# Side-chain swaps in a minibinder against a Bacilli integrase

A tyrosine on one of the target's helices lies against both the first and second helices of the starting binder, offering a ring for packing and a hydroxyl for hydrogen bonding. The target is a site-specific integrase from Bacilli, possibly a single domain of it, and the binder is a 77-residue minibinder. All structures and outcomes here are computed, and none comes from a binding experiment.

Target sequence: MRVQEVILNNGGRRYLVLDDQGKPIQPVLQYMKYLDNTQKSPNTQRTYCYALRDYFVFLSLTETSYELANIKTIANFLSWLVNPTLIERVQHLIPPL

Starting binder: QNFTFDGGRLRASPNVFLQILAPLANALRDPDFARRKVREDFSPEERPELARFFARALRRAGMSERDARRLARRVFQ

The predicted pose of the binder on its target:
Amino acid sequence: MRVQEVILNNGGRRYLVLDDQGKPIQPVLQYMKYLDNTQKSPNTQRTYCYALRDYFVFLSLTETSYELANIKTIANFLSWLVNPTLIERVQHLIPPL
Amino acid sequence: QNFTFDGGRLRASPNVFLQILAPLANALRDPDFARRKVREDFSPEERPELARFFARALRRAGMSERDARRLARRVFQ
Repeated sequence: MRVQEVILNNGGRRYLVLDDQGKPIQPVLQYMKYLDNTQKSPNTQRTYCYALRDYFVFLSLTETSYELANIKTIANFLSWLVNPTLIERVQHLIPPL
Repeated sequence: QNFTFDGGRLRASPNVFLQILAPLANALRDPDFARRKVREDFSPEERPELARFFARALRRAGMSERDARRLARRVFQ
């Protein structure tokens, strides 16, 4: 997944997240439009877009549905942000089958 | 915008969910940035519930209750 910058005809900057197939992640696209419509600065939009990219990377790594997220999902995401190797450490402890 | 917590689940539309999540993700790295954005986006009536939610998430992530409450106050107060 990657953050894509888009430069508008008027020189404005917008941000979205693309999946590994190059398709926009729709919940992020809708939220970035909301940020723009509420006149958030390009720096705020960029900073938030990277945070949301990290969240969707985490959901992908943990095979978690965006629609099923709960407080445990957010707690695990925050833990992963503090220690991004935590998922890899747990996976190394699980025997390969 | 409306959100609730029911049995530890966040009940909100997808857009409202991401609106809550984005400042939480930034709060660990840059709590003063997160505080400015929380003050821009959420009313004083909405912040106490968000603070409790954030503190619970931090405790589940392994942070002490004292440190979780301190960071939550710094971001949401």

Each trial alters the best design so far and is compared with it. Swaps are always in the binder and carry forward only where stated.

## Trial 1: Asn15Asp/Gln19Thr

Problem: In helix 1, Asn15 grazes target Gln30, Tyr31 and Tyr66, while Gln19 rests on Tyr31. What do aspartate and threonine do here?

Solution: The pair is superior by the score and is kept. Asp15 hydrogen-bonds to target Tyr66, including through backbone, and Thr19 still meets Tyr31. The new bonds may explain the gain, though neither swap is tested alone.

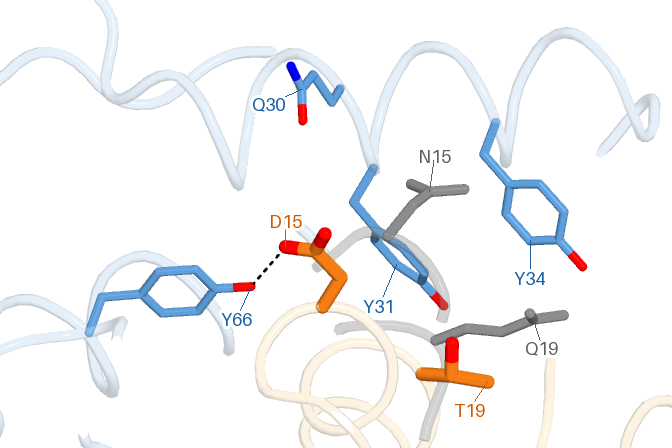
Asn15Asp/Gln19Thr near target Gln30, Tyr31, Tyr34 and Tyr66, with old side chains gray, new ones orange and target residues blue. These views use one predicted model apiece and draw its polar contacts as dashes; the text counts only contacts that most of the models share.

## Trial 2: Asn26Thr

Problem: Asn26 in helix 1 brushes target Thr47, Tyr48 and Ala51. How does threonine compare?

Solution: The score is essentially unchanged, so Asn26 stays. Threonine settles against target Thr47, apparently adding little.

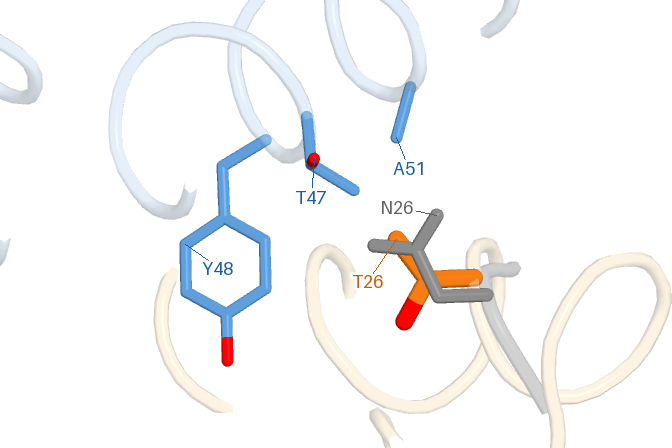
Asn26Thr beside target Thr47, Tyr48 and Ala51.

## Trial 3: Phe33Met

Problem: Phe33 in helix 2 lies against target Thr44, Thr47 and Tyr48. What happens with flexible methionine?

Solution: The variant is far inferior by the score. Met33 retains only Thr47, although binder Asp41 gains a hydrogen bond to target Tyr48. A flat ring probably covers this patch better than a thin chain.

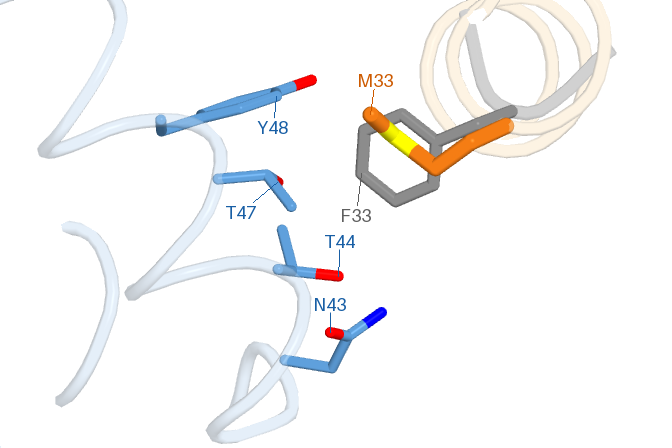
Phe33Met with target Asn43, Thr44, Thr47 and Tyr48.

## Trial 4: Gln1Phe/Asn26Glu

Problem: The binder's terminal Gln1 skims target Tyr34, and Asn26 lightly meets target Thr47, Tyr48 and Ala51. How do a ring and an acid fare?

Solution: By the score, they are inferior. Phe1 finds no lasting contact, Glu26 leans on target Thr47, and binder Phe33 loses target Thr44 and Tyr48. Disturbing Phe33 may be the cost, but the swaps cannot be judged separately.

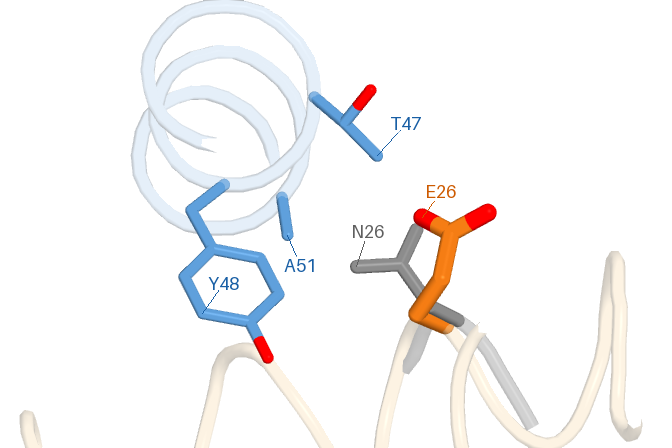
Asn26Glu near target Thr47, Tyr48 and Ala51.

## Trial 5: Ile20Asn/Arg29Met

Problem: In helix 1, Ile20 has no persistent target contact, while Arg29 forms a salt bridge with target Asp54. What follows from swapping both?

Solution: The result is far inferior by the score, and the binder can no longer be placed reliably. Methionine cannot make the salt bridge, and polar asparagine may destabilize the helix. Either or both could be responsible.

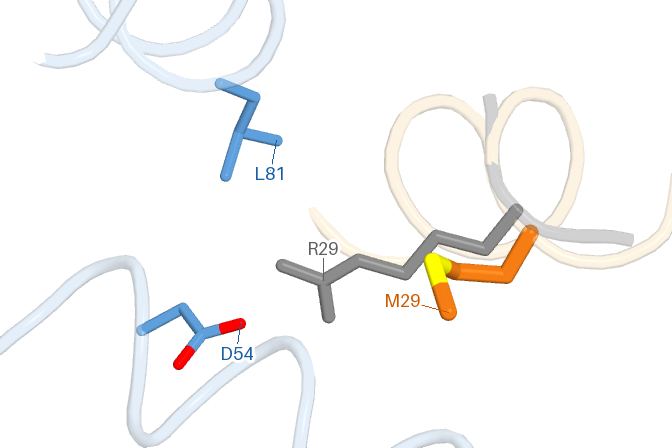
Arg29Met, overlaid on the earlier design's pose, with target Asp54 and Leu81.

## Trial 6: Leu24Ile

Problem: Leu24 in helix 1 sits against target Leu78. How does its isomer perform?

Solution: Isoleucine is inferior by the score. It hardly reaches Leu78, binder Arg29 loses its salt bridge, and binder Phe33 leaves target Thr44. Branching nearer the backbone probably alters how the helix seats.

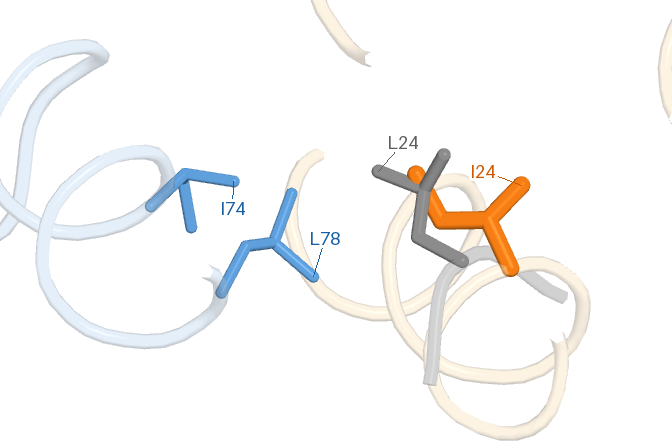
Leu24Ile beside target Ile74 and Leu78.

## Trial 7: Thr19Trp

Problem: Thr19 in helix 1 touches target Tyr31. What does a much larger side chain do?

Solution: This design is inferior by the score. Tryptophan touches the same tyrosine and gains no other partner, so the contacts leave the decline unexplained.

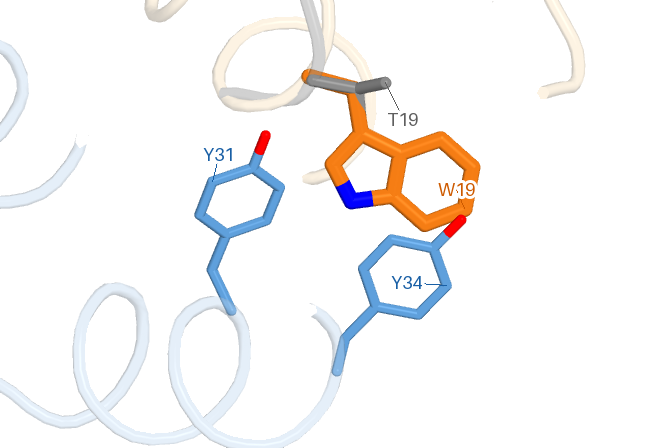
Thr19Trp with target Tyr31 and Tyr34.

## Trial 8: Pro14Phe

Problem: Pro14 in helix 1 rests on target Tyr66 and Glu67, with a backbone hydrogen bond to Tyr66. How does phenylalanine compare?

Solution: It proves inferior by the score. Phe14 meets target Pro27 and Tyr66 without the hydrogen bond. Binder Phe17 gains target Tyr55, but binder Leu18 loses Pro27, Tyr55 and Tyr66, suggesting that the new ring competes for its space.

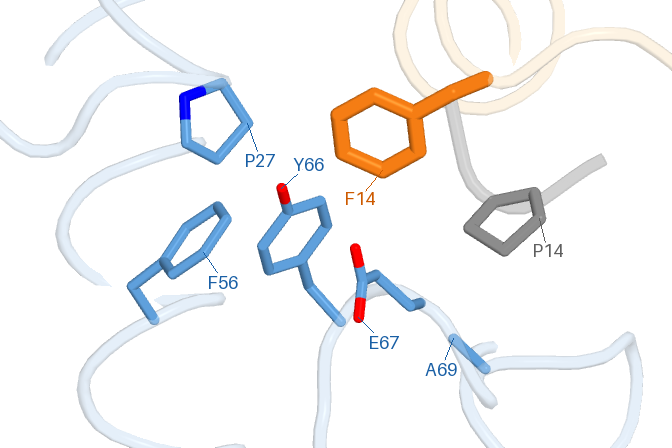
Pro14Phe among target Pro27, Phe56, Tyr66, Glu67 and Ala69.

## Trial 9: Leu18Phe

Problem: Leu18 in helix 1 nestles among target Pro27, Tyr31, Leu52, Tyr55 and Tyr66. What does a ring do here?

Solution: Phe18 is superior by the score and carries forward. It trades target Tyr66 for Phe56, while binder Thr19 gains a backbone hydrogen bond to Tyr31. Binder Phe17 and Phe54 gain packing, whereas Pro14 and Leu28 lose some. The larger ring likely fills this aromatic pocket better.

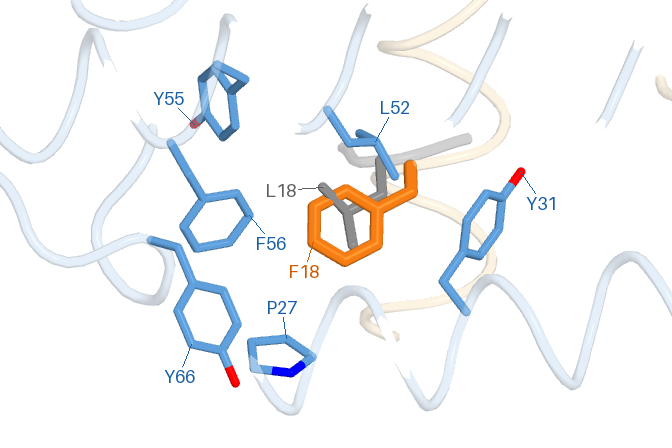
Leu18Phe among target Pro27, Tyr31, Leu52, Tyr55, Phe56 and Tyr66.

## Trial 10: Phe53Met

Problem: Phe53 in helix 3 covers target Ile71 and Ile74. What is methionine's effect?

Solution: By the score, the swap is inferior. Met53 keeps both partners, and binder Phe5 and Arg60 even gain contacts with target Ile71 and Asn76, respectively. The contacts do not explain the loss, though the ring's rigidity may matter.

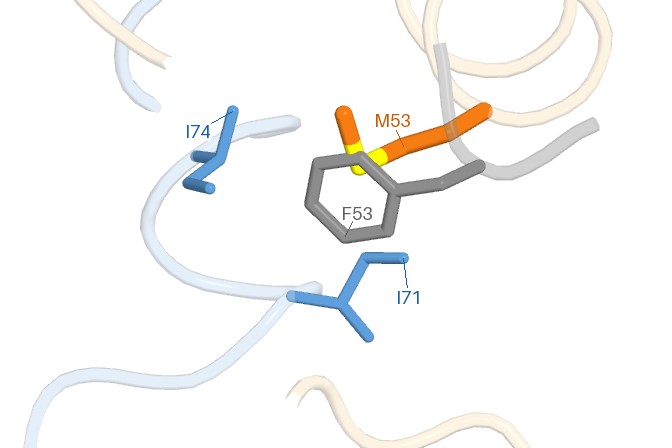
Phe53Met against target Ile71 and Ile74.

## Trial 11: Phe33Lys

Problem: Binder Phe33 now lies on target Thr47 and Tyr48. How does a positively charged chain fare?

Solution: Lysine is far inferior by the score. It holds no stable contact, and gains at binder Leu28 and Asp41 do not compensate. As with methionine, lost ring packing is the likely cause.

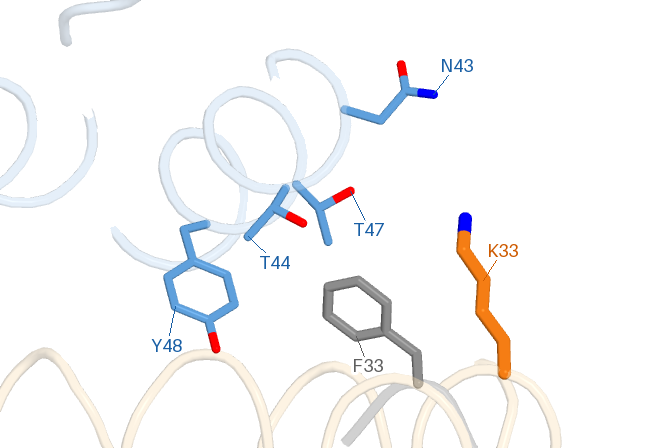
Phe33Lys near target Asn43, Thr44, Thr47 and Tyr48.

## Trial 12: Gly8Ile/Phe33Gln

Problem: Gly8, in a binder loop, shares a backbone-to-backbone hydrogen bond with target Ile71, and Phe33 covers target Thr47 and Tyr48. What happens when both change?

Solution: The combination is far inferior by the score. Ile8 loses contact, Gln33 only grazes target Asn43 and Thr47, and the binder shifts, bringing its Phe3 and Phe5 onto Ile71. This fits the other losses of Phe33, although replacing glycine may also contribute.

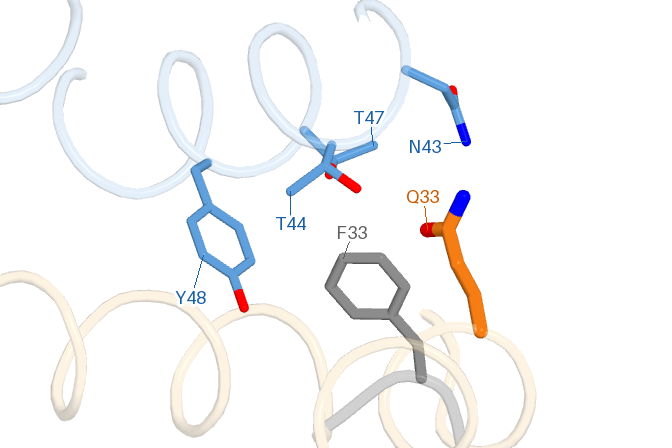
Phe33Gln beside target Asn43, Thr44, Thr47 and Tyr48.

## Trial 13: Phe18Leu/Ala57Val

Problem: Binder Phe18 contacts target Pro27, Tyr31, Leu52, Tyr55 and Phe56, while Ala57 in helix 3 meets target Ala75. What do leucine and valine bring?

Solution: Together they are far inferior by the score. Leu18 exchanges target Phe56 for Tyr66, Val57 adds target Leu78, the binder moves, and its Thr19 stops hydrogen-bonding to Tyr31. Undoing trial 9 probably explains part of the drop, and valine's bulk may add to it.

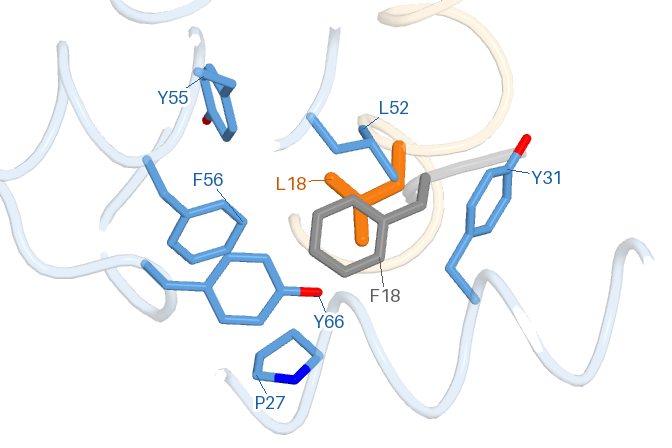
Phe18Leu among target Pro27, Tyr31, Leu52, Tyr55, Phe56 and Tyr66.

## Trial 14: Phe18Met

Problem: Binder Phe18 occupies that same pocket, lined by target Tyr31, Tyr55 and Phe56. How does methionine compare?

Solution: The score marks it as far inferior. Met18 gains target Tyr66 but loses Tyr55, as does binder Phe17, and binder Thr19 loses its hydrogen bonding to Tyr31. Despite gains elsewhere, a flexible chain seems to seat helix 1 less well.

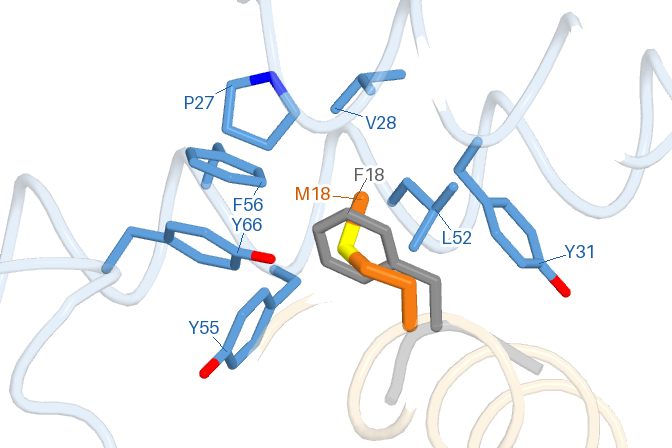
Phe18Met with target Pro27, Tyr31, Leu52, Tyr55, Phe56 and Tyr66.

## Trial 15: Pro23Asp

Problem: Pro23, within helix 1, rests against target Tyr48. What does aspartate change?

Solution: The design is far superior by the score, and Asp23 is kept. It hydrogen-bonds to Tyr48. Binder Phe5, Leu28 and Arg29 engage target Ile71, Leu81 and Asp54, respectively, though binder Phe17 leaves Tyr55. A carboxylate suits the tyrosine hydroxyl, and removing proline may also relax the helix.

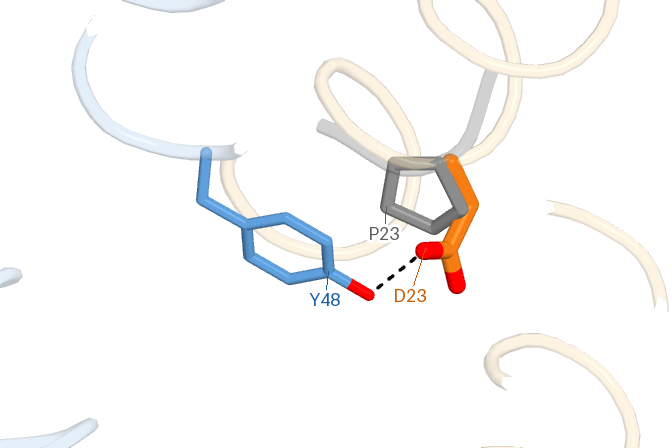
Pro23Asp beside target Tyr48.

## Trial 16: Phe53Arg

Problem: Binder Phe53 now spans target Ile71, Ile74 and Ala75. How does arginine fare?

Solution: It is far inferior by the score. Arg53 finds no steady partner, and the binder shifts, separating its Phe33 from target Thr47 and breaking the hydrogen bond from its Lys37 to target Thr44. The nonpolar patch probably accommodates a charge poorly.

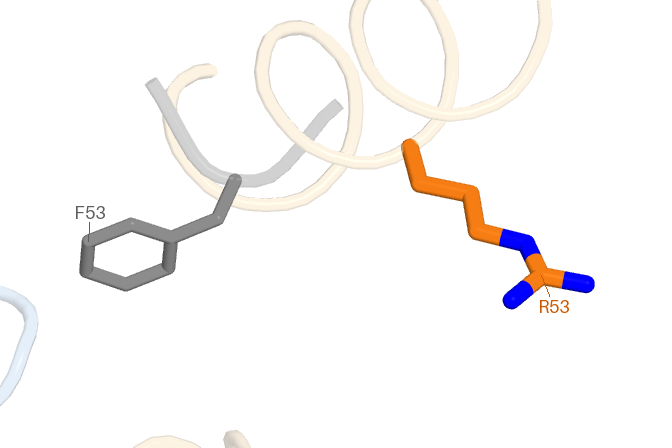
Phe53Arg, with the old binder overlaid on the new pose and no target residue near enough to draw.

## Trial 17: Leu58Ser

Problem: Leu58 in helix 3 just reaches target Val82. What does a small polar residue do?

Solution: The designs are about level by the score, so Leu58 stays. Ser58 makes no lasting contact, while binder Leu28 gains target Leu78. Position 58 appears peripheral to the interface.

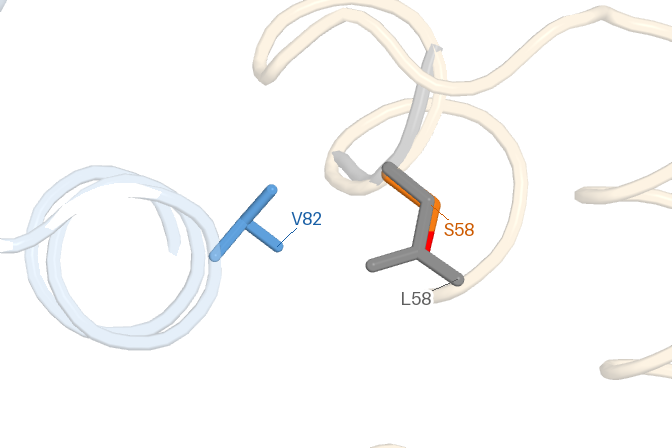
Leu58Ser near target Val82.

## The final design

The overall best comes from trial 15 and carries Asn15Asp/Leu18Phe/Gln19Thr/Pro23Asp. It is far superior to the start by the score, and its interface is predicted with confidence.

Final binder: QNFTFDGGRLRASPDVFFTILADLANALRDPDFARRKVREDFSPEERPELARFFARALRRAGMSERDARRLARRVFQ

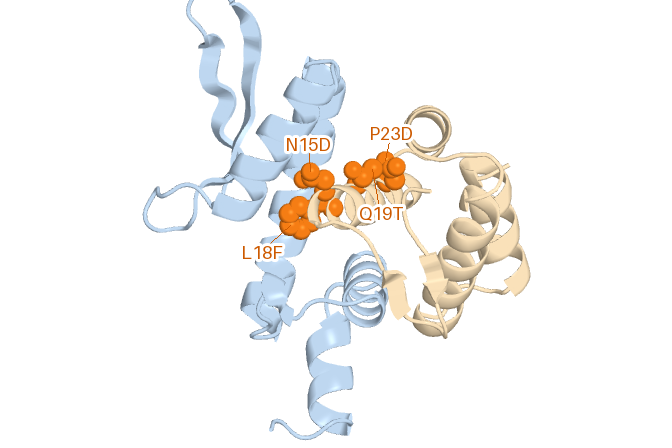
The final complex, with the target pale blue, the binder pale orange and side chains that differ from the start as orange spheres.

## What this target wants

The predictions favor phenylalanine at binder position 18 in the pocket around target Tyr31, Tyr55 and Phe56, at 33 over target Thr47 and Tyr48, and at 53 over target Ile71 and Ile74. Methionine falls short at each, so shape appears to matter along with hydrophobicity. Leucine is likewise preferred to isoleucine at binder position 24, against target Leu78.

Around this core, they favor short polar partners for the target's tyrosines: binder Asp23 for Tyr48, and the Asp15/Thr19 pair near Tyr31. The final model also has salt bridges from binder Arg29 to target Asp54 and from binder Glu40 and Asp41 to target Lys40, though none is tested alone.

The predictions argue against charged or polar replacements for the rings at binder positions 33 and 53, and against bulky aromatics at 14 and 19. Threonine at 26 and serine at 58 make little difference.